The target is a DJ-1/PfpI domain-containing protein from Actinomycetes.

Target sequence: MLKKVVVPLMPLTEAFELGVACEVFGFHRSDDGLPTYDFSLVAGSPEPIRTRFGYGIDVPYDLDRLDDADLILVPAGGTYAEEDGSYLCAKEPASHMDPLLGKLRAAVDRGAKIASLCSGAFVLGAAGLLDGRKCTTHWRHARRLAELHPAATVDPNVLYVDDDPVLTSAGTAAASTCACTSCVRNRAARWPT

Starting binder sequence: GDEVKISKKFMKRMVDLVEERLNLTPQERAPLQQMVDDYEKNGSISEDQYLILLILVMIALMQ

Here is the predicted structure of the unmutated complex.
């Protein structure tokens, strides 16, 4: 039975996707016959955790919580604005991310599972965890992920890839971006994030 | 291997949600069909199968 689930949040966190993850993994009634998880959120970086709408999420920067996780769920996050070459597009991840990347590598080495949602796959890529693996991300990001990680086999046409202990998922099935961001982007040409 | 015992009601609700909301390819559906078959045989699914089921439920809820 999976006992401990930890979600490291990125400095720019996608609130809708996080909410779904919390509902699915974090909210369990004890007598409903479902597994109960030790579910927690941590900051993935010492940088403040904010949503695209400017409000903050106050979670501890306590990466040691990852040391005994059975499942690490890496949500979408960071910035990926096409014109500014966000941390997802950079040759090197920002150095404040190095401690999280090290924890992810150590977790795989000890036999933990890692699952990514949408652009969370870029965090796994930065940790070196996609090399030699089949994977996916949101279709909009698949070409860039393949460019950054030529040793990965990126399949843009599937909702998820289970290459145990690493599972990657698109996060959404439609032509939209991560979570509902494509709907927001179409309106956000008039509403800056 | 650890097994997850789920009531038939909850198993059916999760599988129905996934099938209602997602257009799975045959390759994506095969693991879901395998966990349904294992559940019908044993009254349980593996922890790894349950993880995949929960990931699919998350994707379905994001539609």
């Amino acid at each position: 039975m999976l006992k401990k689930v930890v979600v490291p949040l990125m400095p720019l966190t996608e609130a809708f996707e996080l909410g779904v993850a919390c509902e699915v993994f974090g909210f369990h009634r004890s007598d409903d016959g479902l597994p109960t998880y030790d579910f927690s959120l941590v900051a993935g970086s010492p940088e403040p955790i904010r949503t695209r709408f400017g409000y903050g999420i106050d979670v501890p920067y306590d990466l040691d919580r990852l040391d005994d996780a059975d499942l690490i769920l890496v949500p979408a996050g960071g910035t990926y604005a096409e014109e500014d070459g966000s941390y997802l597009c950079a040759k090197e991840p920002a150095s404040h991310m190095d401690p999280l990347l090290g924890k992810l590598r150590a977790a795989v080495d000890r036999g933990a599972k890692i699952a990514s949602l949408c652009s969370g796959a870029f965090v796994l890529g930065a940790a070196g965890l996609l090399d030699g693996r089949k994977c996916t991300t949101h279709w909009r990001h698949a070409r860039r992920l393949a460019e950054l990680h030529p040793a990965a086999t990126v399949d843009p046409n599937v909702l998820y890839v289970d290459d145990d202990p690493v599972l990657t998922s698109a996060g959404t099935a439609a032509a939209s971006t991560c979570a509902c961001t494509s709907c927001v982007r179409n309106r956000a040409a008039r509403w800056p994030t | 291997g650890d097994e997850v015992k789920i009531s038939k009601k909850f198993m059916k609700r999760m599988v129905d949600l996934v099938e209602e909301r997602l257009n799975l390819t045959p390759q994506e559906r095969a693991p879901l069909q395998q966990m349904v078959d294992d559940y019908e045989k044993n009254g349980s699914i593996s922890e790894d199968q349950y993880l995949i089921l929960l990931i699919l439920v998350m994707i379905a809820l994001m539609q």

All structures and binding outcomes here are computed predictions, not measurements.

## Round 1: L61->R

In the starting design, our first baseline, binder L61 on helix 3 rests against target V20. Does L61->R send predicted binding up, down or nowhere?

Prediction: Flat.

Arginine trades that contact for a salt bridge with target E23. The position seems to border both greasy and charged surface, so the exchange may be an even one.

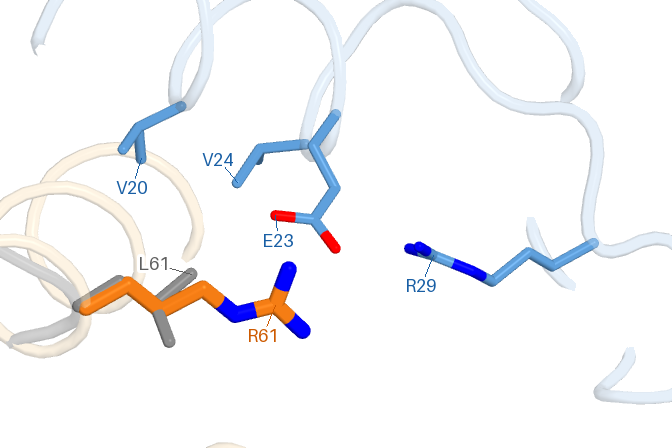
L61->R near target V20 and E23, old binder overlaid on the new pose, with the old side chain gray, the new orange and target residues blue. Only one of the repeated predictions is pictured each time, with dashes for its possible hydrogen bonds; a bond that most other predictions lack is treated as absent in the text.

## Round 2: D2->N/L22->H/E28->W/E47->L

Binder D2 touches target M1, and binder L22 touches target L159. The binder's E28 and E47 hydrogen-bond to the target backbone, at L159 and M1/L2 respectively. What is the expected effect of replacing all four?

Prediction: Much weaker binding.

No reliable pose emerges. Neither tryptophan nor leucine can accept hydrogen bonds as a glutamate side chain does, which may matter, but no single replacement can be blamed.

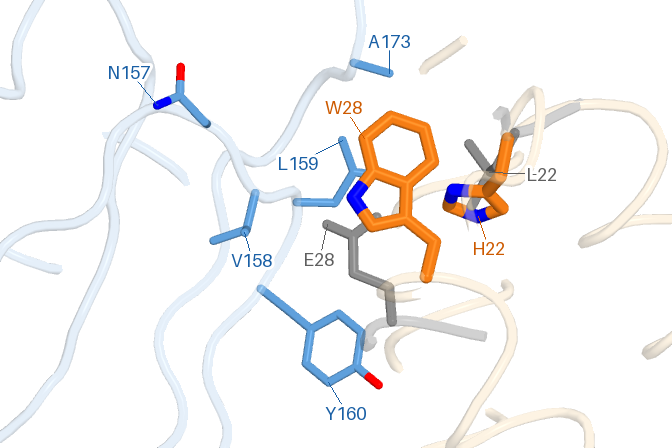
E28->W and L22->H near target V158, L159 and Y160, overlaid on the earlier pose.

## Round 3: F10->I

Binder F10, on helix 1, lies against target D32 and L34. How would F10->I fare against the baseline?

Prediction: Likely on par.

Isoleucine only grazes those residues, suggesting that the ring's contacts add little.

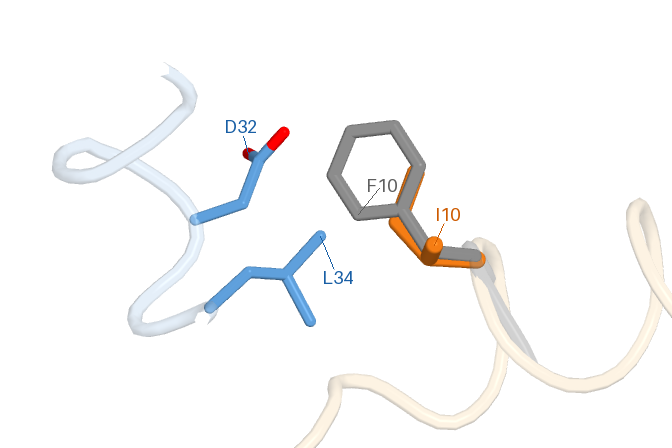
F10->I beside target D32 and L34, old binder overlaid on the new pose.

## Round 4: L54->I

Binder L54, on helix 3, meets target V24, F25 and Y37. What does L54->I do to the modelled interaction?

Prediction: Nothing notable; it holds.

Isoleucine loses Y37 but keeps V24 and F25. This hydrophobic patch apparently accepts either shape.

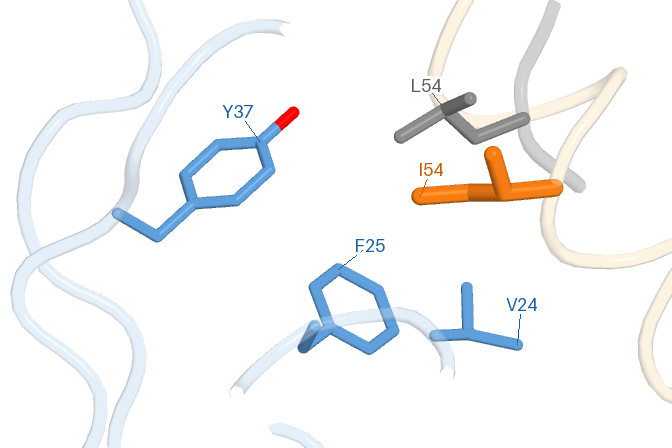
L54->I among target V24, F25 and Y37.

## Round 5: F10->A

Alanine removes the binder ring that lies against target D32 and L34. Does F10->A enhance predicted affinity?

Prediction: Yes, and it becomes the baseline.

Alanine still touches target L34, and binder S7 gains a backbone-to-backbone hydrogen bond with target D32. A small side chain may let the two backbones settle together in a way that phenylalanine and isoleucine do not.

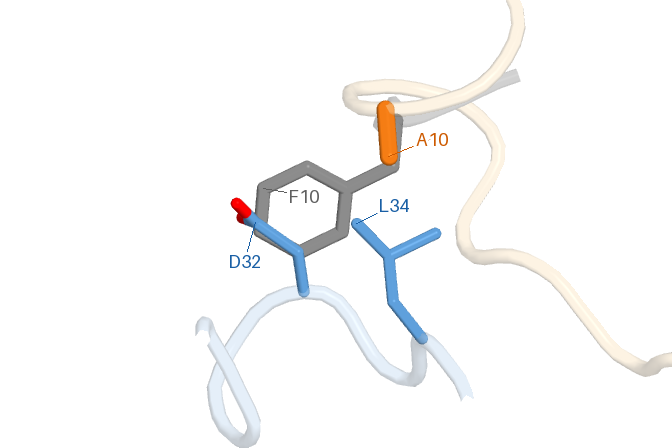
F10->A beside target D32 and L34.

## Round 6: D2->M/N23->F/M58->Y/M62->F

Binder D2 now hydrogen-bonds to target M1, while binder N23 has no steady partner. On helix 3, M58 sits among target V20, A21, V24, F25, L73 and L117, and M62 meets target F16, E17, V20, G171 and T172. If we replace these four, do we lose predicted affinity?

Prediction: No, affinity is kept.

Binder Y58 hydrogen-bonds to the backbone of target E17 but gives up V24, F25 and L73. Binder F62 keeps most of methionine's partners, and F23 reaches target A179. The site seems to have room for rings, with gains and losses perhaps cancelling.

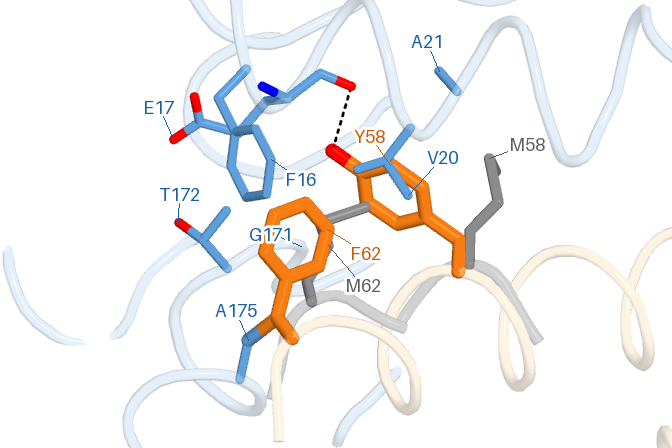
M58->Y and M62->F around target F16, E17, V20 and A21.

## Round 7: R13->F/L51->R/L56->R/L61->F

Binder R13 brushes target D32. Three helix 3 leucines also change: L51 touches target F25 and L71, L56 target Y160, and L61 target V20. Which way does predicted binding move?

Prediction: Sharply down.

The pose shifts. Although binder R56 hydrogen-bonds to target Y160, R51 leaves its hydrophobic partners and sits near the target's positive K3 and K113. That repulsion is a plausible contributor.

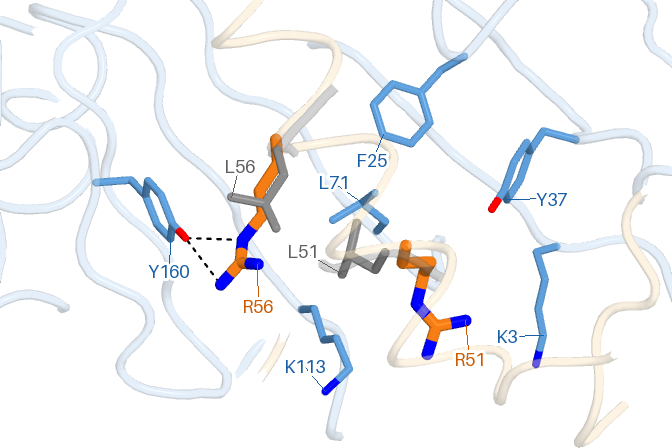
L51->R and L56->R with target K3, F25, L71, K113 and Y160.

## Round 8: D2->N/Q27->E/Y39->H/L61->M

Binder D2 hydrogen-bonds to target M1, and binder L61 touches target V20. Q27 and Y39, on the binder's helix 2, make no lasting target contact. What should we expect from this set?

Prediction: Enhanced binding, so all four carry forward into the baseline.

Binder M61 spreads across target V20, E23 and V24, while N2 rests on target M1. Binder E27 and H39 stay clear of the target, and S7 loses its hydrogen bond. Methionine's flexible reach may help, but this round cannot isolate it.

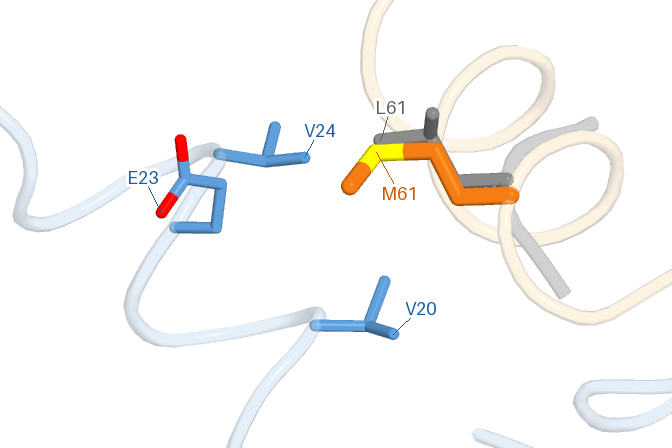
L61->M against target V20, E23 and V24.

## Round 9: L24->M

Binder L24, in a loop, only skims target L159. How would L24->M compare with the baseline?

Prediction: Probably about the same.

Methionine skims it too, so this position seems peripheral.

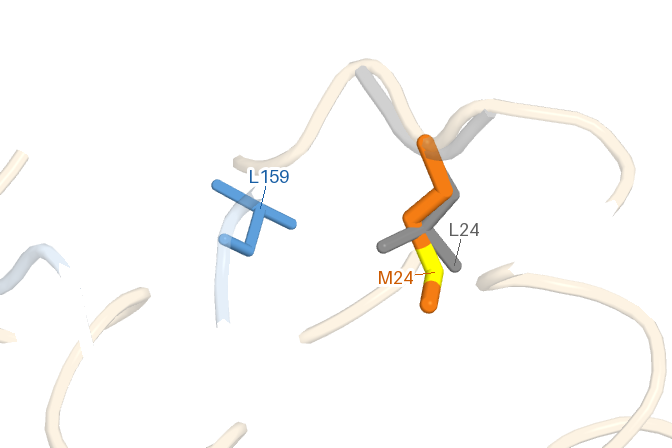
L24->M near target L159, old binder overlaid on the new pose.

## Round 10: N2->R/E28->H/Y50->F/I59->S

Binder N2 touches target M1, and binder Y50 covers target L34, P35 and Y37. The binder's E28 and I59 both meet target L159, with E28 bonding to its backbone. What do these replacements do to the modelled interaction?

Prediction: They loosen it.

Binder R2 keeps its contact and H28 keeps the hydrogen bond. However, F50 loses target Y37, and S59 swaps L159 for a hydrogen bond to the backbone of target G171. Reduced hydrophobic packing could explain the drop.

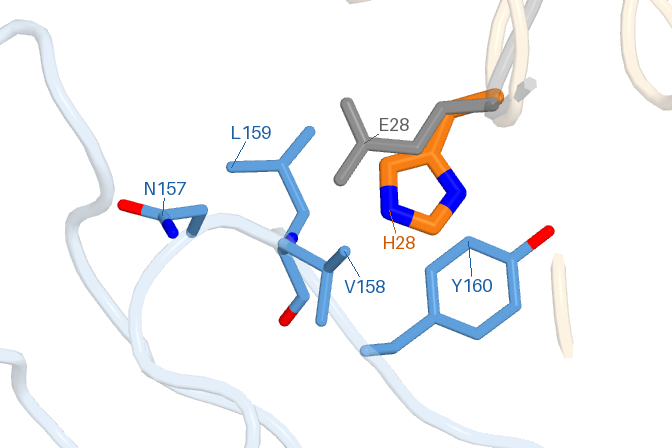
E28->H beside target V158, L159 and Y160.

## Round 11: P31->M

Binder P31, on helix 2, makes glancing contact with target Y160. Does P31->M raise predicted affinity?

Prediction: No, it is comparable.

The contact stays marginal, so the extra length appears to go unused.

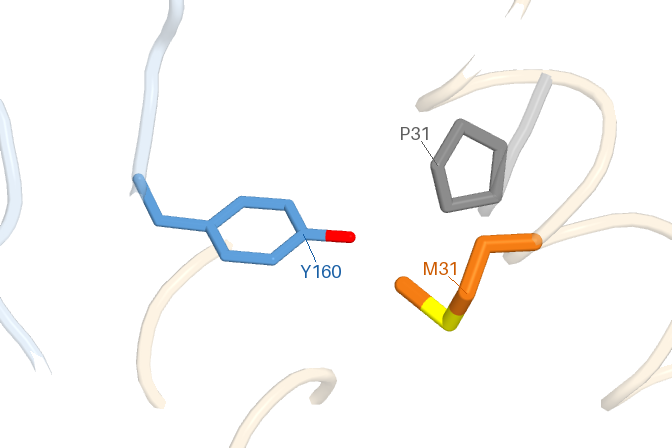
P31->M near target Y160.

## Round 12: R13->I/Y50->A/L51->R/L56->V

Binder R13 now forms a salt bridge with target D32. On helix 3, Y50 covers target L34, P35 and Y37, L51 meets target F25 and L71, and L56 meets target Y160. Do these replacements cost predicted affinity?

Prediction: Yes, it falls steeply.

The pose moves, and binder I13 and A50 lose touch with the target. R51 finds salt bridges with target D162 and D164, but again sits near K113 and loses F25. The new charge pairs seemingly cannot repay what the set removes.

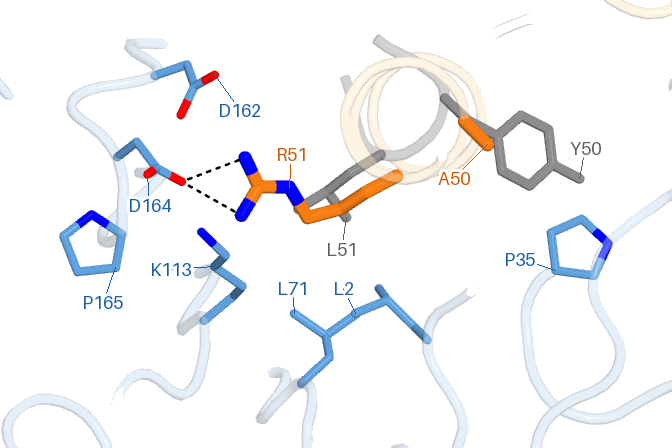
L51->R and Y50->A with target P35, L71, K113, D162 and D164.

## Round 13: L51->I

Here binder L51, which nestles against target F25 and L71, changes alone. Is predicted binding up, down or flat with L51->I?

Prediction: Down.

Isoleucine touches target L2 and K113 instead. It is just as greasy as leucine but branches closer to the backbone, so shape probably matters here. Both arginine variants also lost target F25.

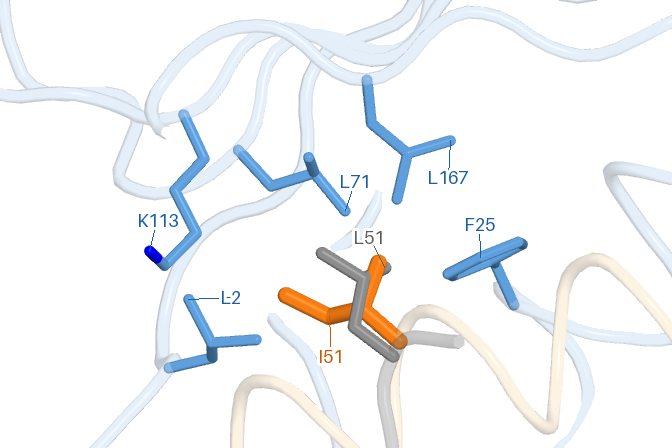
L51->I among target L2, F25, L71 and K113.

## Round 14: E28->K/E47->P/M61->L/Q63->S

Binder E28, E47 and Q63 hydrogen-bond to the target backbone at L159, L2 and A173, respectively. Binder M61 spans target V20, E23 and V24. What effect is expected from changing all four?

Prediction: Diminished binding.

Binder S63 keeps its hydrogen bond, but K28 and P47 lose theirs, and L61 reaches only target V20. Any of these losses could contribute.

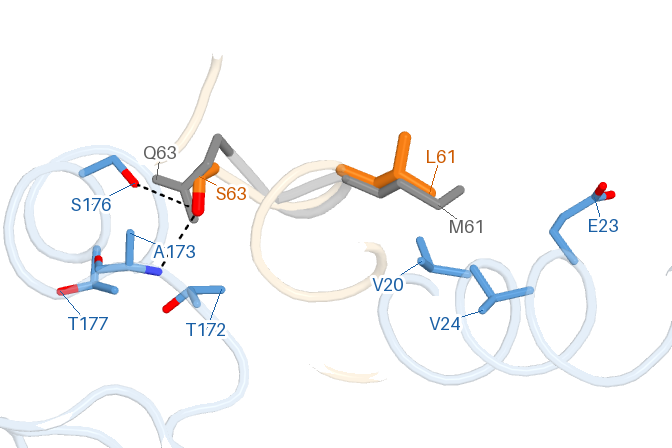
M61->L and Q63->S near target V20, E23, V24 and A173.

## Round 15: L22->Y/N23->T/P31->H/V57->T

Binder L22 leans on target L159, while its neighbor N23 has no steady partner. Binder P31 and V57 graze target Y160 and V24, respectively. How would this variant fare against the baseline?

Prediction: Likely worse.

Binder Y22 keeps target L159, and H31 gains a hydrogen bond to target Y160. Neither threonine holds a contact. Binder M58 and I59 lose target L73 and L159, hinting at a disturbed helix 3, but the contacts give no clear cause.

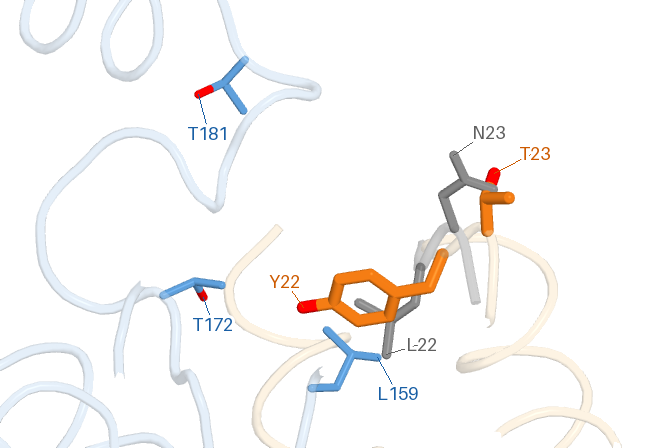
L22->Y and N23->T near target L159, T172 and T181.

## Round 16: S7->A/R13->Y/I52->W/L56->I

Binder S7 brushes target D32, with which binder R13 forms a salt bridge. The binder's I52 and L56 flank target Y160, and I52 also meets target D162. What happens to the modelled interaction?

Prediction: It loosens greatly.

The salt bridge disappears. Binder W52 hydrogen-bonds to target D162 but leaves Y160, while I56 keeps it. Binder E28 also loses its packing on target V158 and L159, perhaps because the bulky tryptophan unsettles this edge.

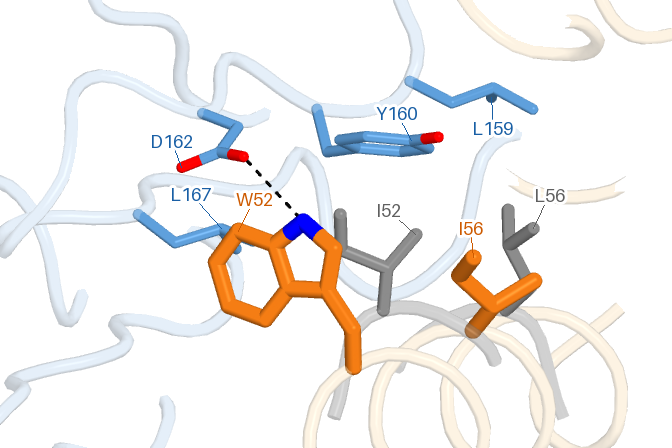
I52->W and L56->I around target L159, Y160 and D162.

## Round 17: N23->Q

Binder N23 sits in a loop with no consistent target contact. Does N23->Q improve predicted affinity?

Prediction: No, it stays comparable.

Glutamine just reaches target L159 and T177, probably too lightly to matter.

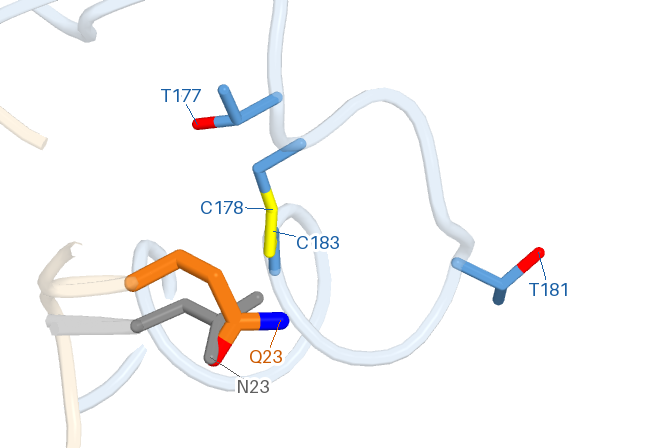
N23->Q near target T177, C178 and T181.

## Round 18: N2->L/E28->L/E47->F/Q63->F

Binder N2 touches target M1, while binder E28, E47 and Q63 hydrogen-bond to the target backbone at L159, L2 and A173. If all four turn hydrophobic, do we lose predicted affinity?

Prediction: Yes, a great deal.

No dependable pose is found, as in round 2, which also made both glutamates hydrophobic. Exposed target backbone probably needs polar partners here.

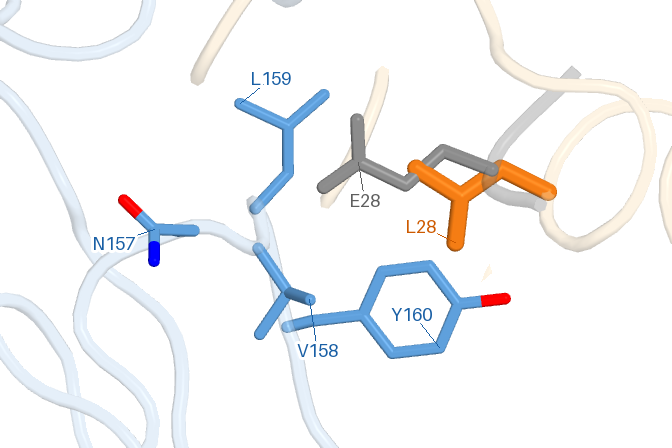
E28->L beside target V158, L159 and Y160.

## What the predictions favor

The best design comes from round 8. It carries D2->N/F10->A/Q27->E/Y39->H/L61->M, has a confidently modelled interface and is predicted to bind better than the start.

Final binder sequence: GNEVKISKKAMKRMVDLVEERLNLTPEERAPLQQMVDDHEKNGSISEDQYLILLILVMIAMMQ

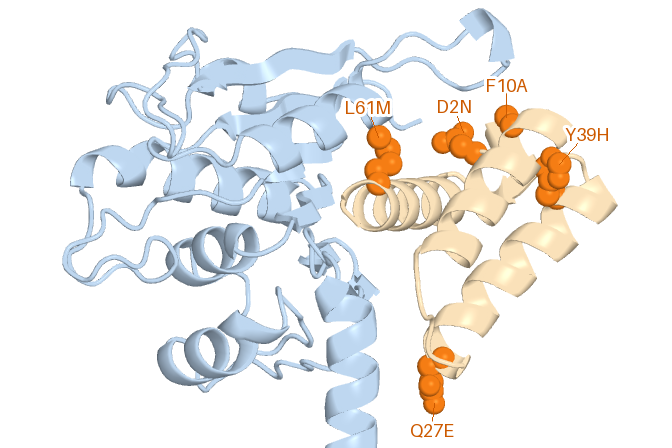
The final complex, with the target pale blue, the binder pale orange and side chains that differ from the start as orange spheres.

The predictions favor a hydrophobic face on binder helix 3, laid across target V20, V24, F25 and L71. Binder position 51 prefers leucine, while 54 also accepts isoleucine. Methionine suits 58 and 62, where rings were tolerated within one set, and may help at 61. Binder Y50, I52, L56 and I59 extend the packing toward target Y37, L159 and Y160, though none was changed alone.

Around that core, the models favor small alanine at binder position 10, the only replacement that helps by itself. They also favor keeping binder E28 and E47 against the target backbone and R13 beside target D32, on evidence from combined replacements only. Binder D48 pairs with target K113 but was never varied.

The changes to avoid are arginine or isoleucine at binder position 51, hydrophobic residues in place of both glutamates, and, more tentatively, trading established packing for a new polar bond.